# Minibinder mutations at the PasA interface

The target is the PasA protein from Haliea.

Target sequence: MSSLRGQANHALYLGRILLQSWEQAQGAESLPAHLLAQAFGPAVRQHLLRAYGWFLLDLQKPAQLPAEPPACVAALPPTAPGKAQPAELTEFAQLEADGWLAPLLQEPGTETPRRSEGSLAATASGLPDRTELQSIADRLDAAFSRMGDLLDEC

Starting minibinder sequence: SLALDLARYIRENGNSADGYNVLYEYMRQLSPEEFDESMEEMKEYLREQGDEDLLGFVLIMEWPRHNLSPEEFDIAMESIIEAMRVREAAQ

This is the structural model for those sequences.
Amino acid sequence: MSSLRGQANHALYLGRILLQSWEQAQGAESLPAHLLAQAFGPAVRQHLLRAYGWFLLDLQKPAQLPAEPPACVAALPPTAPGKAQPAELTEFAQLEADGWLAPLLQEPGTETPRRSEGSLAATASGLPDRTELQSIADRLDAAFSRMGDLLDEC
Amino acid sequence: SLALDLARYIRENGNSADGYNVLYEYMRQLSPEEFDESMEEMKEYLREQGDEDLLGFVLIMEWPRHNLSPEEFDIAMESIIEAMRVREAAQ
Repeated sequence: MSSLRGQANHALYLGRILLQSWEQAQGAESLPAHLLAQAFGPAVRQHLLRAYGWFLLDLQKPAQLPAEPPACVAALPPTAPGKAQPAELTEFAQLEADGWLAPLLQEPGTETPRRSEGSLAATASGLPDRTELQSIADRLDAAFSRMGDLLDEC
Repeated sequence: SLALDLARYIRENGNSADGYNVLYEYMRQLSPEEFDESMEEMKEYLREQGDEDLLGFVLIMEWPRHNLSPEEFDIAMESIIEAMRVREAAQ
């Protein structure tokens, strides 16, 4: 397994640890759901974004690796001279725009709705909830496994 | 206990990611028995005070401490604290 794929899987694992801890805290019913989402949600999102970014780099295999993984397909470094982008990157860009990756790429809690007064009351609703983040993590795991199998077939 | 003194200090100085980090740094060094005793003291105190934010942080520390390796526990808690710092900077 390449170090890029290993980094992607590691970041995904950290996100899953947090999701598991979040589920346990929610099951205890000692805290309001919105407080749990505020504590766990941004951290889970951060790890899932990093996992996705490392995965994108593993698909692209650029000549030089950036210091940090990209947040999306558009943020990938330039394709190496003479090489075409893998077709899979187009598929993931579509999932970012109109699929299961879209909620992950939205800025949680850092955007203030400036167009209308009182919109700040929706800050917790601007984050994916635990179930949605769990679904994204599961889909990332499936995508990583599928691409890993294709690359590591013996 | 020192954990309880730290909880009081954090409440008196405004709940912040830096304060939570100091509490986490102390708690991570405790034996399992000391950790459990400190947790019970802090839970009781914070419930009495109605401090949902600090109580939330204390409660979310418990499962990872008991079920993750020390390295995994540290990574999880540091991730949560870093996310809190980002939110504070955005406000």

All structures and outcomes described here are computed predictions, and none comes from an experiment.

## Design 1: Leu59 to Ile and Ala76 to Trp

Two changes are made to the binder: Leu59 to Ile in helix 4 and Ala76 to Trp in helix 5. Leu59 rests against target Leu31, and Ala76 just grazes target Ile17 and Leu18. The predicted outcome for binding is a large decline from the starting design.

The variant cannot be placed reliably on the target. Tryptophan may be too bulky for the space around position 76, though the change at 59 could also contribute. Neither mutation is kept.

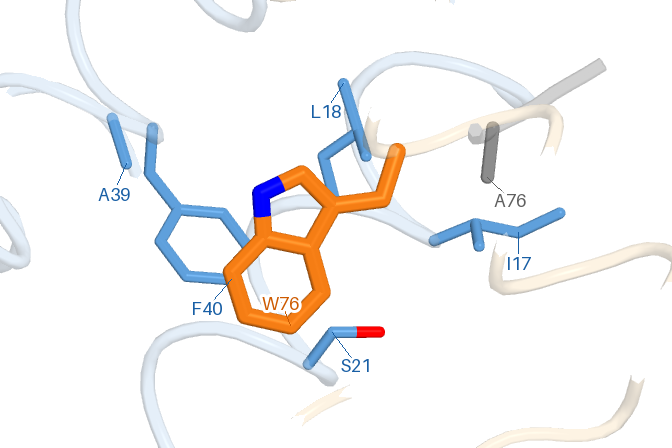
Binder Ala76 to Trp, with the old side chain in gray, the new one in orange, and target Ile17, Leu18, Ser21, Ala39 and Phe40 in blue. These views use one predicted model apiece and draw its polar contacts as dashes; the text counts only contacts that most of the models share.

## Design 2: Ala83 to Ile

Binder Ala83, which sits in helix 5 against target Pro42 and Ala43, becomes Ile. The variant shows much poorer predicted binding than the starting design.

No dependable bound arrangement emerges. Alanine lets helices approach closely, and a larger, branched side chain probably holds them apart. Ala83 stays.

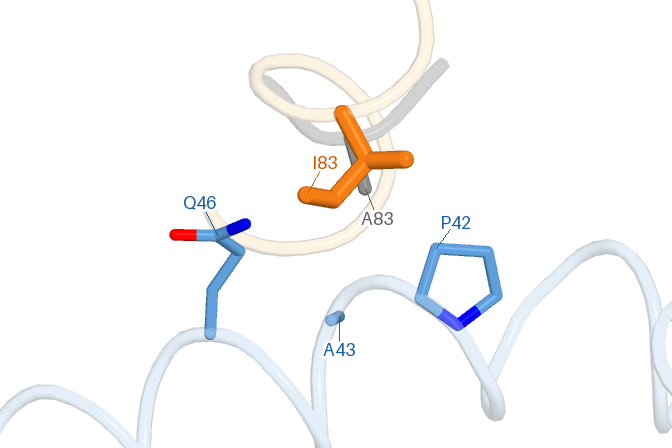
Binder Ala83 to Ile beside target Pro42, Ala43 and Gln46.

## Design 3: Ile60 to Asn

In binder helix 4, Ile60 contacts target Leu36 and Phe40. Introducing Ile60 to Asn into the starting design sharply decreases its predicted affinity.

Where this variant would sit is uncertain. The likely cost is that a polar amide replaces a hydrocarbon next to target side chains that offer it no hydrogen-bond partner. The mutation is dropped.

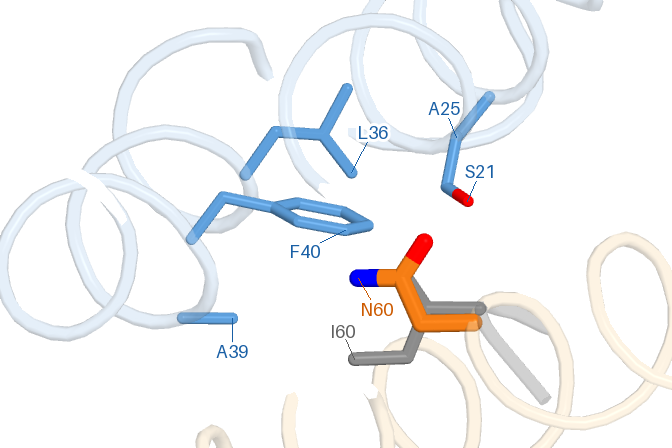
Binder Ile60 to Asn, overlaid on the earlier design's pose, near target Ser21, Ala25, Leu36, Ala39 and Phe40.

## Design 4: Leu68 to Ile and Ala76 to Gly

This design pairs Leu68 to Ile, in a binder loop, with Ala76 to Gly in helix 5. Leu68 leans on target Ile17, while Ala76 lightly brushes target Ile17 and Leu18. Relative to the starting design, the pair is predicted to bind far worse.

There is no well-defined complex to inspect. Glycine removes a methyl group and tends to destabilize helices, and isoleucine could alter the loop's shape, so either may be responsible. The starting design remains the best design so far.

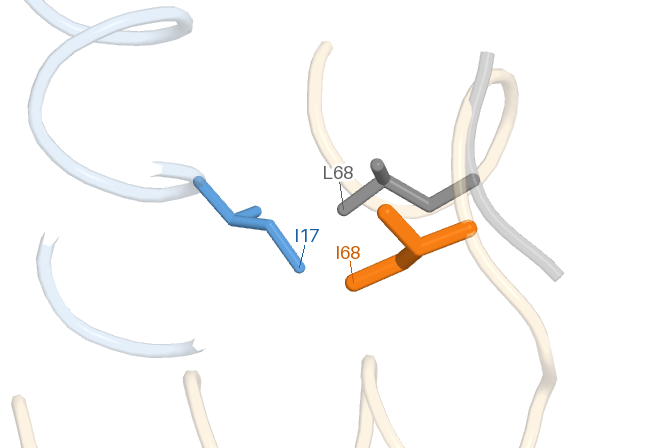
Binder Leu68 to Ile next to target Ile17.

## Design 5: Ala76 to Val and Arg87 to Gln

Binder helix 5 receives two mutations, Ala76 to Val and Arg87 to Gln. Ala76 only skims target Ile17 and Leu18, and Arg87 donates a hydrogen bond to the backbone of target Gln38. The expected outcome for binding is a large improvement over the starting design.

Val76 now reaches target Phe40, and Gln87 lies against target Pro42. Elsewhere, binder Leu68 loses its contact with target Ile17, and binder Glu72 its hydrogen bond to target Tyr13. Valine plausibly fills a small hydrophobic gap that alanine leaves open, but its contribution cannot be separated from that of Gln87. Both mutations carry forward in what is now the best design so far.

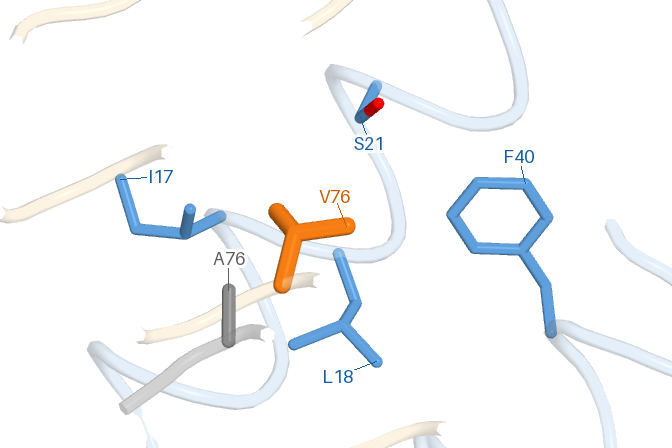
Binder Ala76 to Val among target Ile17, Leu18, Ser21 and Phe40.

## Design 6: Ser79 to Arg

Binder Ser79 in helix 5 becomes Arg. The serine nestles against target Leu18 and His47 and forms a hydrogen bond with the histidine. The variant shows much poorer modelled binding than the best design so far.

It finds no clear position on the target. A site that suits a small hydroxyl group probably has no room for a long, charged side chain. Ser79 is retained.

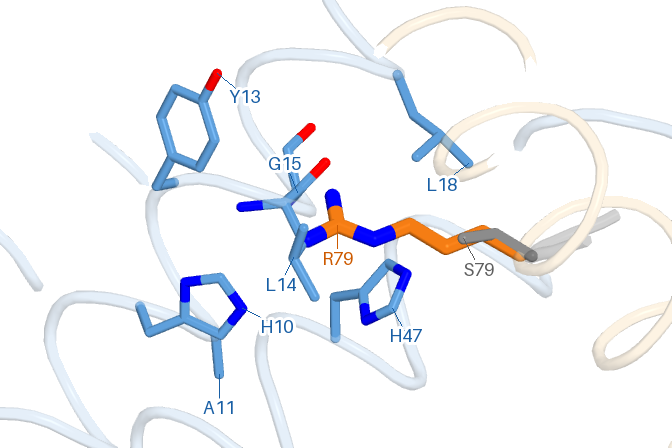
Binder Ser79 to Arg, superimposed on the earlier design's pose, with target residues including Tyr13, Leu14, Leu18 and His47.

## Design 7: Pro64 to Lys

Pro64, in binder helix 4, has no consistent contact with the target. Introducing Pro64 to Lys into the best design so far leaves its predicted affinity about the same.

Lys64 forms hydrogen bonds with the side chain and backbone of target Ser21 and touches target Phe40. Binder Trp63 gains a hydrogen bond to target Ser30 and contact with target Leu31, while binder Ile60 parts from target Leu36. That loss, along with the cost of partly burying a charge, may cancel the gains. The mutation is not carried forward.

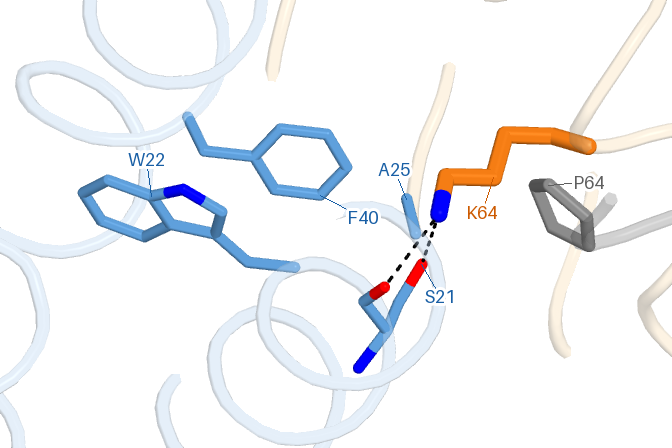
Binder Pro64 to Lys near target Ser21, Trp22, Ala25 and Phe40.

## Design 8: Val76 to Pro and Glu82 to Ile

Val76 to Pro and Glu82 to Ile both fall in binder helix 5. Val76 meets target Phe40, whereas Glu82 has no lasting partner on the target. Relative to the best design so far, this design is expected to bind much more weakly.

Its placement is too uncertain to assign contacts. Proline lacks the backbone NH that a helix relies on and may distort this one, although the loss of the charged Glu82 could matter too. Both mutations are discarded.

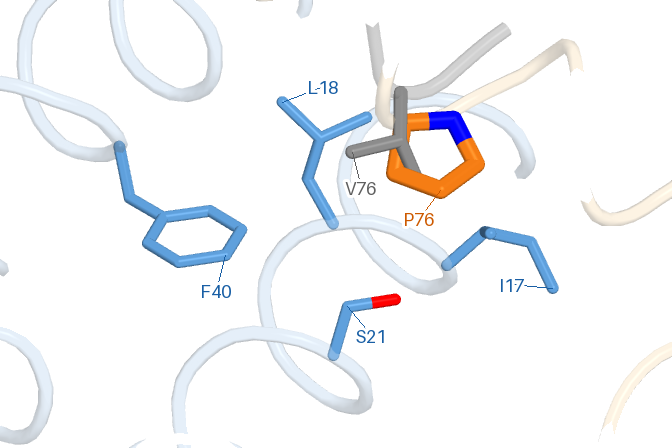
Binder Val76 to Pro facing target Ile17, Leu18, Ser21 and Phe40.

## Design 9: Ser79 to Asn

One change is made to binder helix 5: Ser79 to Asn. The serine touches target Leu18 and His47 and is hydrogen-bonded to the latter. The computed outcome for binding is a steep decline from the best design so far.

Asn79 still touches target His47, but the hydrogen bond and the contact with target Leu18 are gone. Together with the arginine result, this suggests that polarity is not enough and that serine's small size and geometry matter. Ser79 stays.

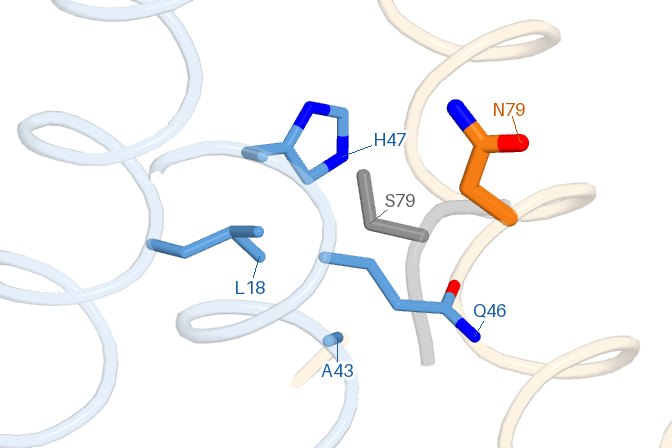
Binder Ser79 to Asn with target Leu18, Ala43, Gln46 and His47.

## Design 10: Trp63 to Asn

Binder Trp63, which extends from helix 4 across target Ser21 and Gln24, becomes Asn. The variant shows better predicted binding than the best design so far.

Asn63 contacts target Ala25, and binder Val76 adds contacts with target Leu18 and Ser21. Removing the large ring from this fairly polar patch may let helix 5 settle closer to the target. Asn63 joins Val76 and Gln87 in the new best design so far.

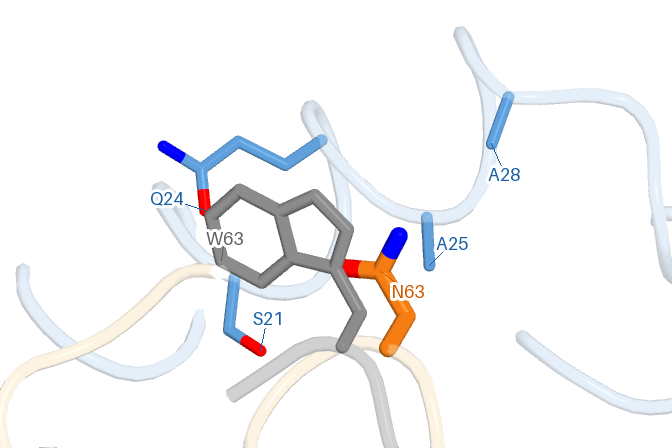
Binder Trp63 to Asn alongside target Ser21, Gln24, Ala25 and Ala28.

## Design 11: Asn63 to Tyr and Ile80 to Phe

Binder Asn63 in helix 4 touches target Ala25, and binder Ile80 in helix 5 fits against target Ala39 and Phe40. Introducing Asn63 to Tyr and Ile80 to Phe into the best design so far greatly decreases its modelled affinity.

The binder shifts on the target. Tyr63 spreads over target Ile17, Gln20, Ser21 and Gln24, and Phe80 meets target Ala43. Binder Ile75 loses target Ile17, and binder Val76 loses target Ser21 and Phe40. One or both rings seem to push helix 5 out of its close fit, and neither is kept.

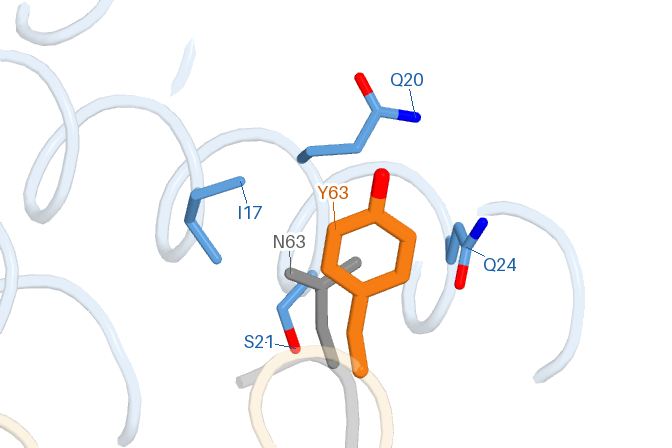
Binder Asn63 to Tyr, with the old binder overlaid on the new pose, beside target Ile17, Gln20, Ser21 and Gln24.

## Design 12: Pro64 to Leu and Val76 to Phe

The binder takes Pro64 to Leu in helix 4 and Val76 to Phe in helix 5. Pro64 makes only glancing contact with target Ser21, while Val76 is tucked among target Leu18, Ser21 and Phe40. Relative to the best design so far, the pair is predicted to bind far worse.

No trustworthy binding geometry results. Phenylalanine probably overfills the space that valine occupies, though Leu64 may share the blame. The design is set aside.

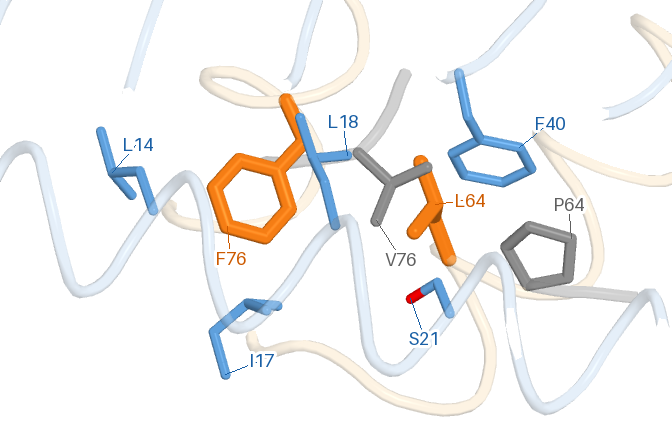
Binder Val76 to Phe and Pro64 to Leu with target Leu14, Ile17, Leu18, Ser21 and Phe40.

## Design 13: Asn63 to Ile and Val76 to Phe

The binder changes are Asn63 to Ile in helix 4 and Val76 to Phe in helix 5. Asn63 adjoins target Ala25, and Val76 contacts target Leu18, Ser21 and Phe40. The predicted outcome for binding is a large decline from the best design so far.

The complex is again poorly defined. Phe76 is common to this design and the previous one, which points toward crowding at that position without ruling out an effect of Ile63. Neither mutation is adopted.

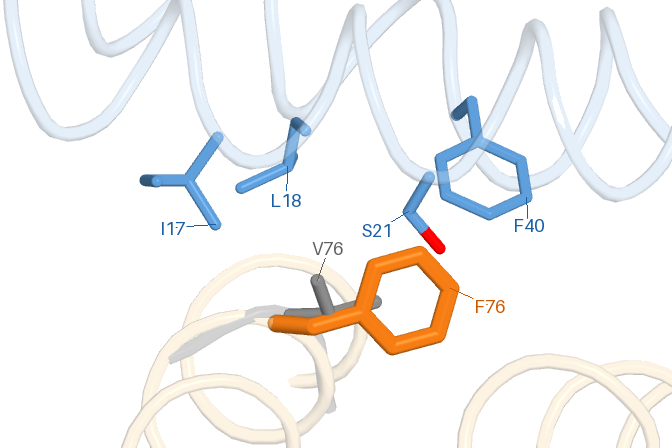
Binder Val76 to Phe, placed on the earlier design's pose, among target Ile17, Leu18, Ser21 and Phe40.

## Design 14: Glu72 to Gln

Binder Glu72, which lies in helix 5 against target Ile17, becomes Gln. The variant shows essentially unchanged predicted binding compared with the best design so far.

Gln72 makes the same contact. The two side chains are nearly identical in shape, so the negative charge appears to matter little here. Glu72 remains.

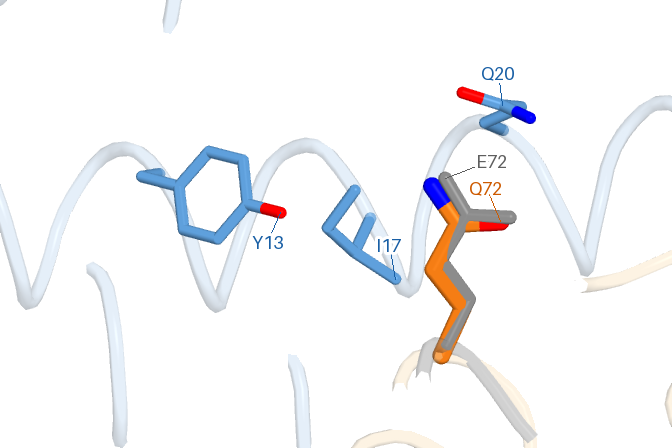
Binder Glu72 to Gln near target Tyr13, Ile17 and Gln20.

## Design 15: Gly56 to Lys and Leu68 to Tyr

Binder Gly56 in helix 4 is just within reach of target Leu35, and binder Leu68 in the loop now brushes target Gln20, Ser21 and Gln24. Introducing Gly56 to Lys and Leu68 to Tyr into the best design so far strongly decreases its computed affinity.

Lys56 lies along target Leu35 and forms a hydrogen bond with target Gln38. Tyr68 presses against target Gln20, Ser21 and Gln24, with a hydrogen bond to the Ser21 backbone. However, binder Ile60 loses target Leu36 and Phe40, and binder Glu72 loses target Ile17. The larger side chains may gain their contacts at the expense of more valuable hydrophobic ones. Both mutations are dropped.

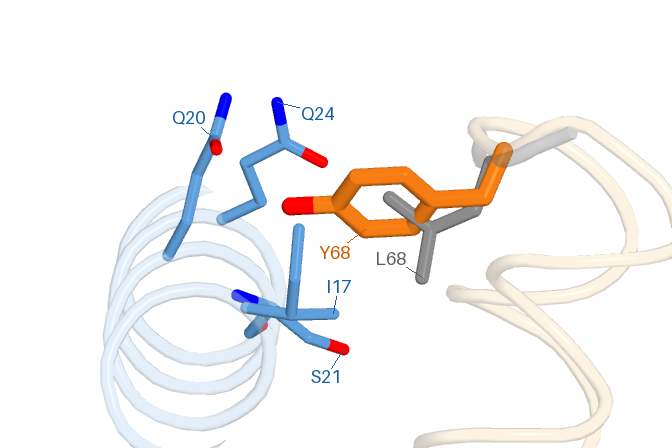
Binder Leu68 to Tyr beside target Ile17, Gln20, Ser21 and Gln24.

## The best design overall

Design 10 is the best overall, carrying Trp63 to Asn, Ala76 to Val and Arg87 to Gln. It is predicted to bind far better than the starting design, and its interface is modelled with confidence.

Final sequence: SLALDLARYIRENGNSADGYNVLYEYMRQLSPEEFDESMEEMKEYLREQGDEDLLGFVLIMENPRHNLSPEEFDIVMESIIEAMRVQEAAQ

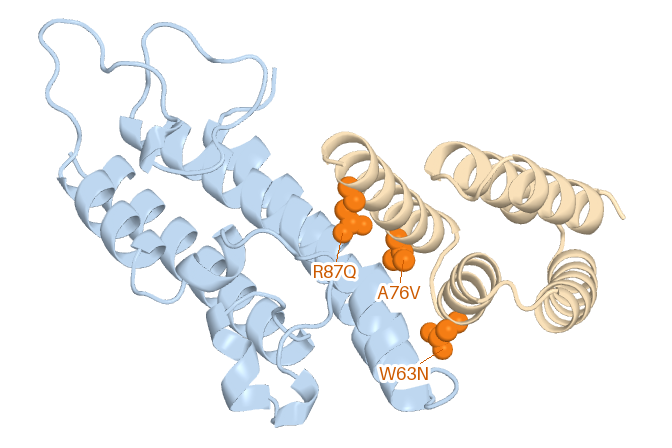
The whole final complex, with the target in pale blue, the binder in pale orange, and the side chains that differ from the start as orange spheres.

## What PasA wants from a binder

The predictions favor a closely fitted, mostly hydrophobic face built from binder helices 4 and 5. Binder Ile60, Val76 and Ile80 gather around target Phe40, with Ile60 also covering target Leu35, Leu36 and Ala39. Binder Leu59 extends the face to target Leu31, and binder Ile75 to target Leu14 and Ile17. Medium-sized aliphatic side chains appear to suit these positions. At 76, valine is favored over Gly, Pro, Phe and Trp, although each was tried only alongside another mutation.

Further along helix 5, the predictions favor small residues: Ser79 for its hydrogen bond to target His47, and Ala83 against target Pro42 and Ala43. Binder Gln87 also meets target Pro42, but its separate value is unknown. At binder position 63, Asn is preferred to Trp, while position 72 accepts either Glu or Gln.

The predictions argue against a polar residue at binder position 60, larger side chains at 79 or 83, and probably aromatic rings at 76 or 80. They also give no reward to extra hydrogen bonds that come with a loss of hydrophobic contact at binder Ile60.